The target is an SGNH hydrolase-type esterase domain-containing protein.

Target sequence: MAFVKRVLCYGDSNTWGFAPGMGTRYPKDTRWTGVLAKTLGEGYDVIEEGLNGRTTVQNDPFEEYRNGKDYLLPCLWSHQPLDMVVLMLGVNDLKVRFGVTAQDVAKGAALLVKMINSSGAGIKGKSPALLLMAPPPVAKLKGYYLEMFSGAEAKSLRLGEYYAVVAKEAGCDFLDTATVIVSSPLDGIHFDAGEHLKLGQAVARKVKGLIG

Starting binder sequence: MKEITKEEAIKLLKEIVENSEDAPDFSKEFTIAYLEDLAEDASEEALKDIAKILKDATKGKITLKKN

In silico complex, binder last:
Amino acid sequence: MAFVKRVLCYGDSNTWGFAPGMGTRYPKDTRWTGVLAKTLGEGYDVIEEGLNGRTTVQNDPFEEYRNGKDYLLPCLWSHQPLDMVVLMLGVNDLKVRFGVTAQDVAKGAALLVKMINSSGAGIKGKSPALLLMAPPPVAKLKGYYLEMFSGAEAKSLRLGEYYAVVAKEAGCDFLDTATVIVSSPLDGIHFDAGEHLKLGQAVARKVKGLIG
Amino acid sequence: MKEITKEEAIKLLKEIVENSEDAPDFSKEFTIAYLEDLAEDASEEALKDIAKILKDATKGKITLKKN
Repeated sequence: MAFVKRVLCYGDSNTWGFAPGMGTRYPKDTRWTGVLAKTLGEGYDVIEEGLNGRTTVQNDPFEEYRNGKDYLLPCLWSHQPLDMVVLMLGVNDLKVRFGVTAQDVAKGAALLVKMINSSGAGIKGKSPALLLMAPPPVAKLKGYYLEMFSGAEAKSLRLGEYYAVVAKEAGCDFLDTATVIVSSPLDGIHFDAGEHLKLGQAVARKVKGLIG
Repeated sequence: MKEITKEEAIKLLKEIVENSEDAPDFSKEFTIAYLEDLAEDASEEALKDIAKILKDATKGKITLKKN
């Protein structure tokens, strides 16, 4: 019997499908994880694990349960066996209240990569394949995000470079999303519908090349 | 394609947000404040932002009047 390949997308509001300007959730056919599922077609099962505000490793004193490290292994084990994990986190670590550098964000991502690679959540107790994605640089910050993400624009420009090093050192696959998408001019943080489409299609090509 | 004024657009967008079952509770209040800030901003940038949000929220069925 042919098996359905299982791809878990672990992320934040941009994986959940937060619509800039509105704060609503993009429909499944619009958000990139749904675009990914449709593009991959039969033979794949895309598991959505986006949570608004999720960080790599930061405990958020005002929005509980946002530390990506704390839920990662329960999440992977609840969904095992997994063929692949697609990881995109880091933009929320840039909130001013965490006081971290871009390098610190990348170190947080590196810890999550190590956890996935040692998780045993893959086929026959092996670890799943991993695609690490660097979030794109933030764009012009507006509204409440201007204060919340003060200083993030400059830091975010370095994430692609630092995440590439993380992936190389860990030996996992990598997508610098800045090569595919830009953050929305509406709030500087989230992705417009067209960017979700492009990202889902780009991730689908990576998934097929890696586990197809 | 229906065209509406800036004031009509802001009212519609606020109604969509207030009635959304998918928006997180915390984000509705902040989104309403964001839309009110746009309504008070007379700049061309604010008008472009409103037009884009309206187009996205209505899948292009409703657009902003240029006048």

Every structure and change in binding described here is a computational prediction, plausible but unmeasured.

## Variant 1: A57Q

A57Q, in the binder's third helix, is predicted to boost binding over the starting design. Like alanine, glutamine rests against target Met22, so the benefit may be indirect. Elsewhere, binder Asp56 gains a hydrogen bond to target Tyr26, while binder Tyr34 loses one to the backbone of target Leu186. This variant becomes the reference, the design that new mutations are added to and compared with.

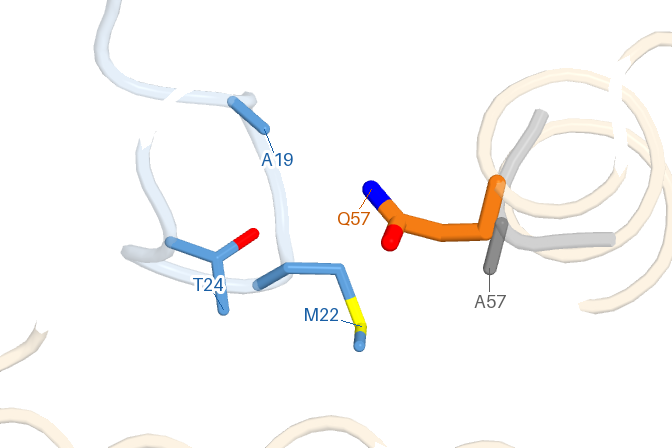
A57Q beside target Ala19, Met22 and Thr24, with the old side chain gray, the new one orange and target residues blue. Throughout, dashed lines are the polar contacts of just the one model drawn; the discussion ignores those that don't recur across predictions.

## Variant 2: Y34E

With Y34E in the second helix, predicted affinity stays about the same. Tyrosine lies against target Gly21, whereas glutamate hydrogen-bonds to the backbone of target Tyr144. One interaction may offset the other, and the reference keeps Tyr34.

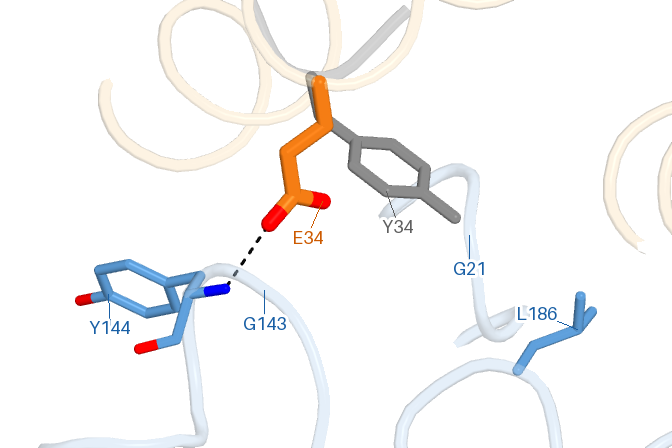
Y34E with target Gly21, Gly143, Tyr144 and Leu186.

## Variant 3: D56F

D56F, in the third helix, is predicted to diminish binding. Aspartate hydrogen-bonds to target Tyr26 and the backbone of target Ala193. Phenylalanine still touches both and reaches target Thr30, but its ring cannot form those bonds. Polar interactions seem to matter more here than bulk, and Asp56 stays.

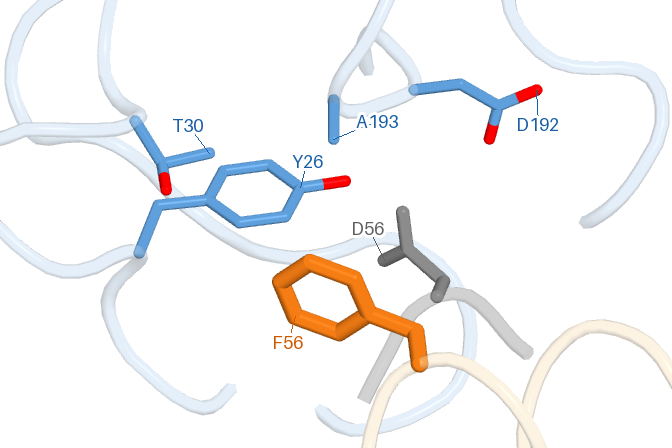
D56F among target Tyr26, Thr30, Asp192 and Ala193.

## Variant 4: F30L

The second-helix mutation F30L leaves predicted binding essentially unchanged. Phenylalanine leans on target Tyr144, while the smaller leucine finds no consistent partner. That aromatic contact apparently contributes little, and the reference stays as it is.

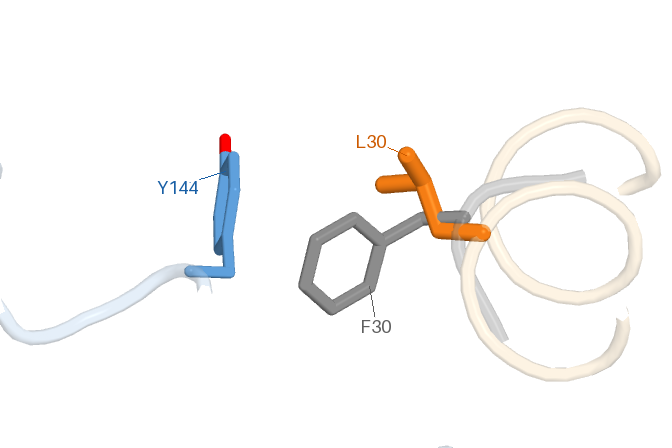
F30L near target Tyr144.

## Variant 5: S20D

The variant carrying S20D, in the loop after the first helix, is expected to be a weaker binder. Serine and aspartate both only graze target Thr24, but nearby binder Asp22 loses its packing against target Trp16 and Arg25. A larger, charged side chain may unsettle the loop, outweighing new contacts elsewhere. Ser20 is retained.

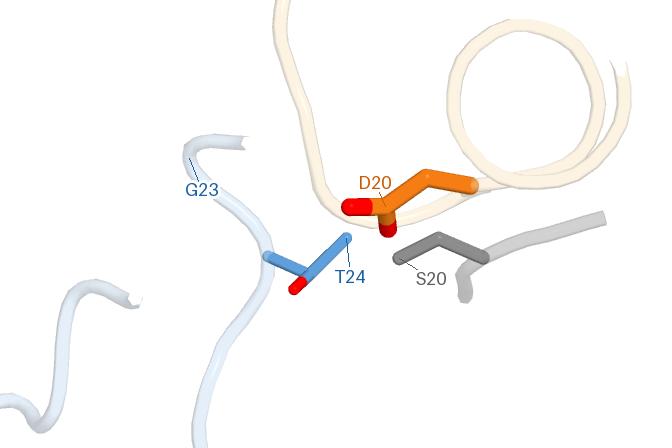
S20D beside target Gly23 and Thr24.

## Variant 6: S20L+T31W

S20L+T31W changes the same loop and the second helix, and predicted affinity decreases sharply. In the reference, binder Thr31 sits against target Met22 and hydrogen-bonds to its backbone. Tryptophan removes the hydroxyl and adds considerable bulk. However, the variant cannot be placed reliably on the target, and this pair alone cannot show which mutation is responsible. Neither is kept.

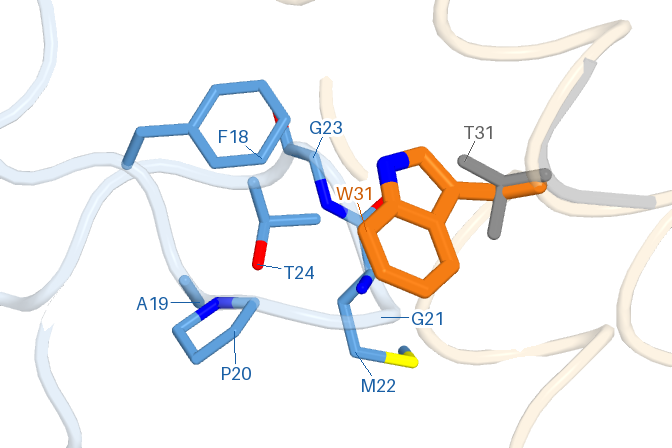
T31W, with the variant overlaid on the reference pose, beside target residues Phe18 through Thr24.

## Variant 7: D56N

D56N is predicted to bind far better. Asparagine preserves the hydrogen bonds to target Tyr26 and the Ala193 backbone, and adds one to target Asp192. The likely explanation is that a neutral amide can donate a hydrogen bond to this acidic residue, which a negatively charged aspartate would repel. This variant is the new reference.

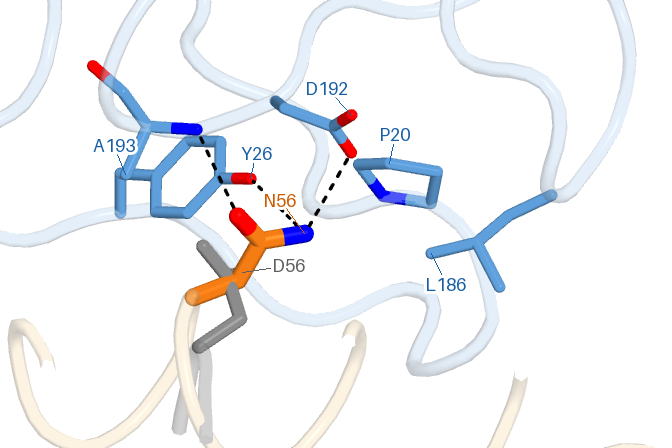
D56N with target Tyr26, Asp192 and Ala193.

## Variant 8: I16L+D49E

Combining mutations in the first and third helices, I16L+D49E is expected to be a much weaker binder. In the reference, binder Ile16 touches target Met22, while binder Asp49 forms a salt bridge with target Lys142 and contacts target Leu186. Both swaps preserve chemical character, suggesting that shape or reach matters. With no dependable model of the complex, the cause remains unresolved, and both are dropped.

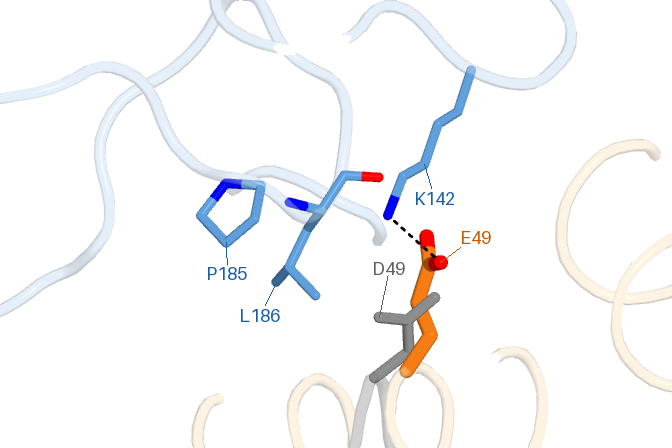
D49E near target Lys142, Pro185 and Leu186.

## Variant 9: K52I

K52I, in the third helix, makes little difference to predicted affinity. Lysine lies along target Pro185 and Leu186 and forms a salt bridge with target Asp192. Isoleucine keeps only the Leu186 contact, so the charge pair looks dispensable. The reference retains Lys52.

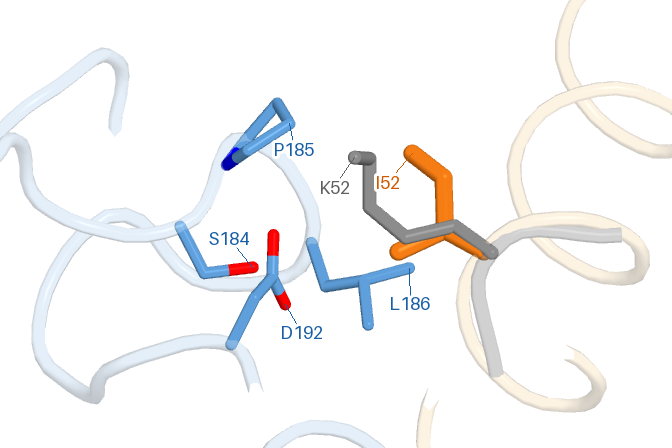
K52I with target Ser184, Pro185, Leu186 and Asp192.

## Variant 10: S27Q+Q57M

Predicted affinity increases with S27Q+Q57M. In the binder's second helix, Gln27 reaches target Gly23, where serine had no stable contact. Binder Met57 stays against target Met22 and also meets target Ala19, a nonpolar pair that should suit its flexible, hydrophobic side chain. Binder Ala23 also gains contact with target Thr24. Either mutation could supply the benefit, and both enter the reference.

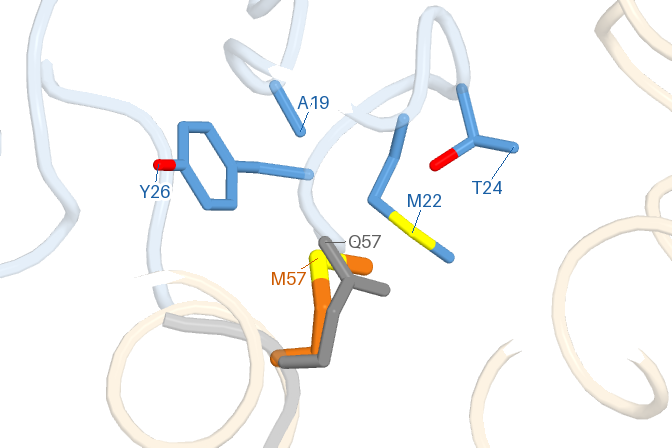
Q57M among target Ala19, Met22, Thr24 and Tyr26.

## Variant 11: A23R

The loop variant A23R is predicted to bind worse. Alanine fits against target Thr24, but arginine contacts target Gly23 instead. Meanwhile, binder Gln27 and Phe30 lose touch with target Gly23 and Tyr144, respectively. The long side chain may displace its neighbors, and Ala23 stays.

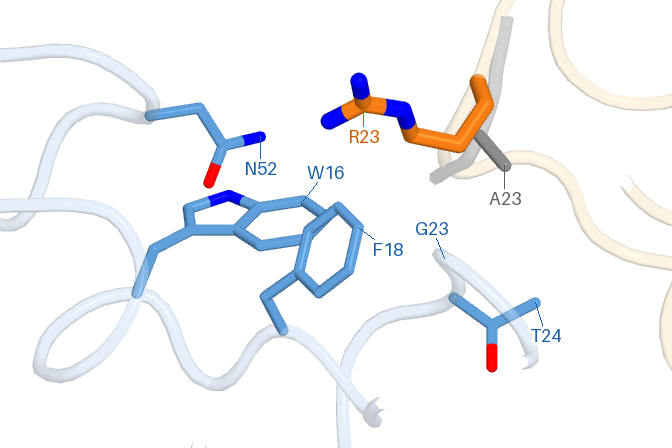
A23R near target Trp16, Phe18, Gly23 and Thr24.

## Variant 12: K52Q

K52Q is expected to bind about as well as the reference. Glutamine touches target Leu186 and Asp192 but gives up the salt bridge and the contact with target Pro185. As with isoleucine, losing the positive charge seems harmless. The mutation is not carried forward.

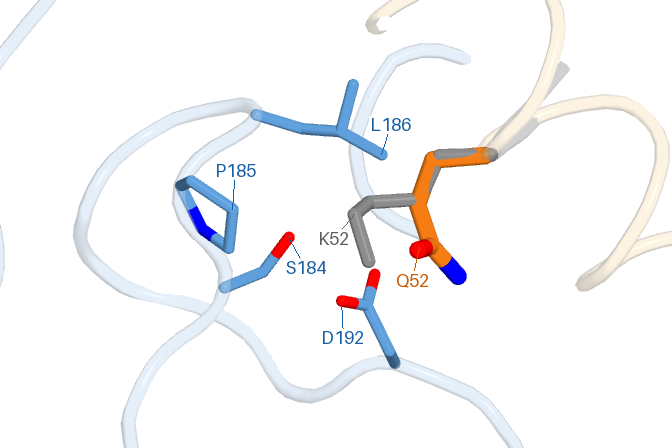
K52Q beside target Ser184, Pro185, Leu186 and Asp192.

## Variant 13: M57Y

M57Y is predicted to diminish binding. Methionine nestles against target Ala19 and Met22, whereas tyrosine makes no lasting contact with the target. A rigid ring probably cannot settle where a flexible chain can, and the reference keeps Met57.

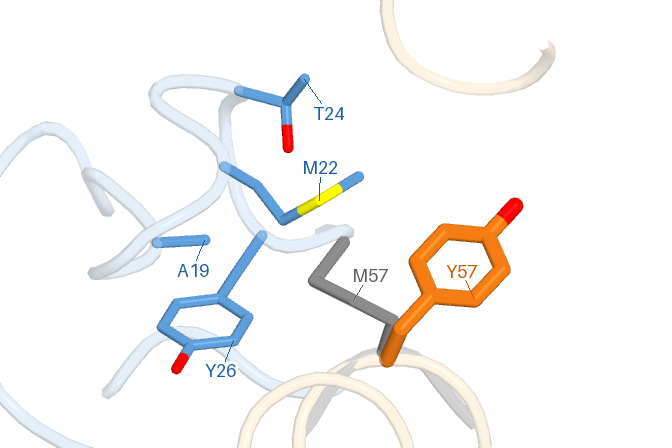
M57Y with target Ala19, Met22, Thr24 and Tyr26.

## Variant 14: I53L

With I53L in the third helix, predicted affinity holds steady. Leucine keeps isoleucine's contacts with target Met22 and Leu186 and adds target Gly21. This site appears to accept either hydrophobic shape, and Ile53 remains.

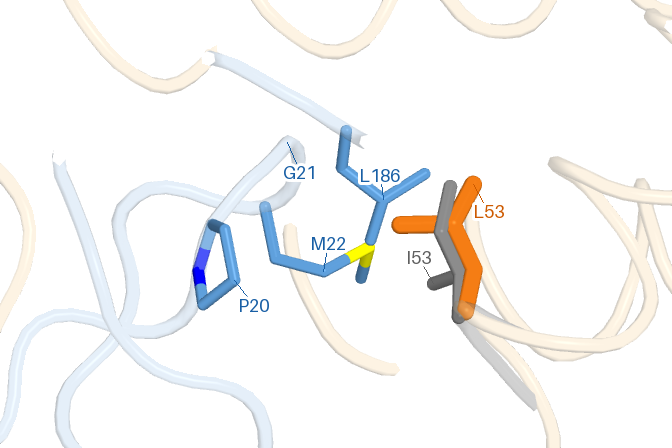
I53L among target Pro20, Gly21, Met22 and Leu186.

## Variant 15: T31V+K52Q

T31V+K52Q is expected to be a weaker binder. Binder Gln52 again loses the salt bridge to target Asp192, but that mutation alone is neutral, which points to T31V. Valine resembles threonine in shape and still touches target Met22, yet has no hydroxyl to bond to its backbone. Binder Ala23 and Gln27 also lose their contacts, suggesting that this bond helps position the surrounding region. Neither mutation is kept.

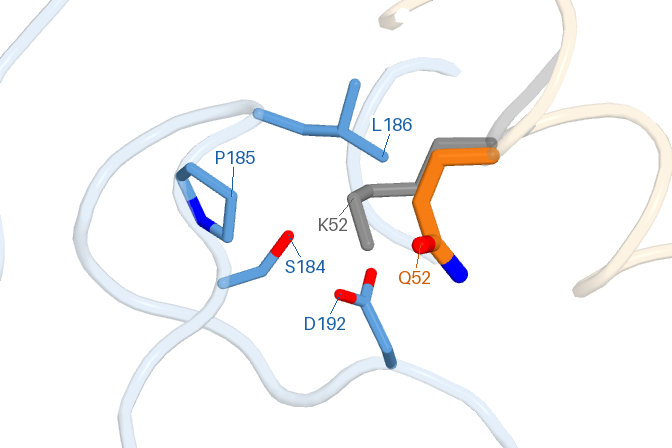
K52Q in the paired variant, with target Ser184, Pro185, Leu186 and Asp192.

## Variant 16: S20L

On its own, S20L is predicted to bind much worse. Leucine touches target Thr24, as serine now does, but binder Asp22, Ala23 and Gln27 lose their packing against target Arg25, Thr24 and Gly23, respectively. As with S20D, a larger residue seems to disturb the loop, and Ser20 stays. This could also account for the S20L+T31W result, leaving the effect of T31W unknown.

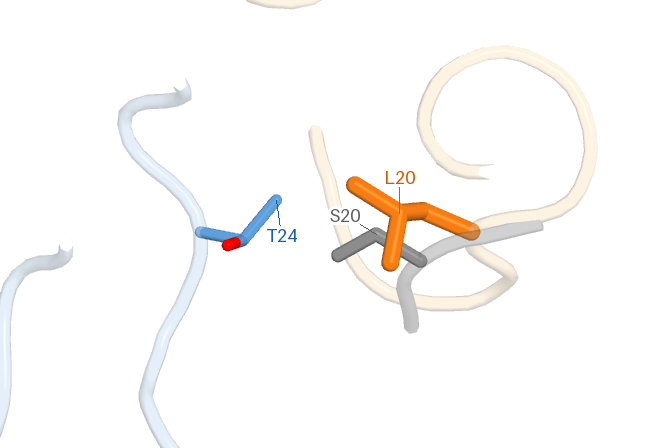
S20L beside target Thr24.

## What this target wants

The best design overall carries S27Q+D56N+A57M relative to the start and is predicted to bind far better, with a confidently modelled interface.

Final binder sequence: MKEITKEEAIKLLKEIVENSEDAPDFQKEFTIAYLEDLAEDASEEALKDIAKILKNMTKGKITLKKN

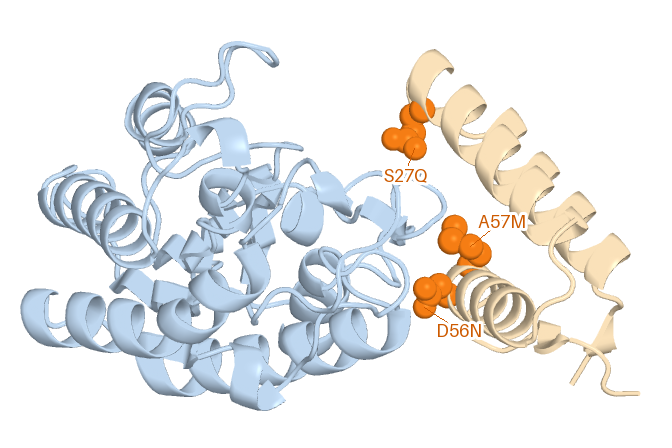
The final complex, with the target pale blue, the binder pale orange and side chains that differ from the start as orange spheres.

The predictions favor a largely hydrophobic cradle around target Met22, formed by binder Leu13, Ile16, Val17, Thr31, Ile53 and Met57. Position 53 accepts isoleucine or leucine. At 57, flexible methionine is preferred to tyrosine, although its gain over glutamine cannot be separated from the arrival of binder Gln27.

The clearest polar preference is for binder Asn56, whose neutral amide suits the site formed by target Tyr26, Asp192 and Ala193. Binder Thr31 appears to need its hydroxyl for the target's Met22 backbone, and small residues at binder positions 20 and 23 seem to keep the loop seated along target Thr24 and Arg25. Binder positions 30, 34 and 52 tolerate the substitutions tried.

The predictions argue against enlarging those small loop residues, placing an acid or phenylalanine at 56, removing the hydroxyl at 31, or combining I16L with D49E, however conservative that pair looks.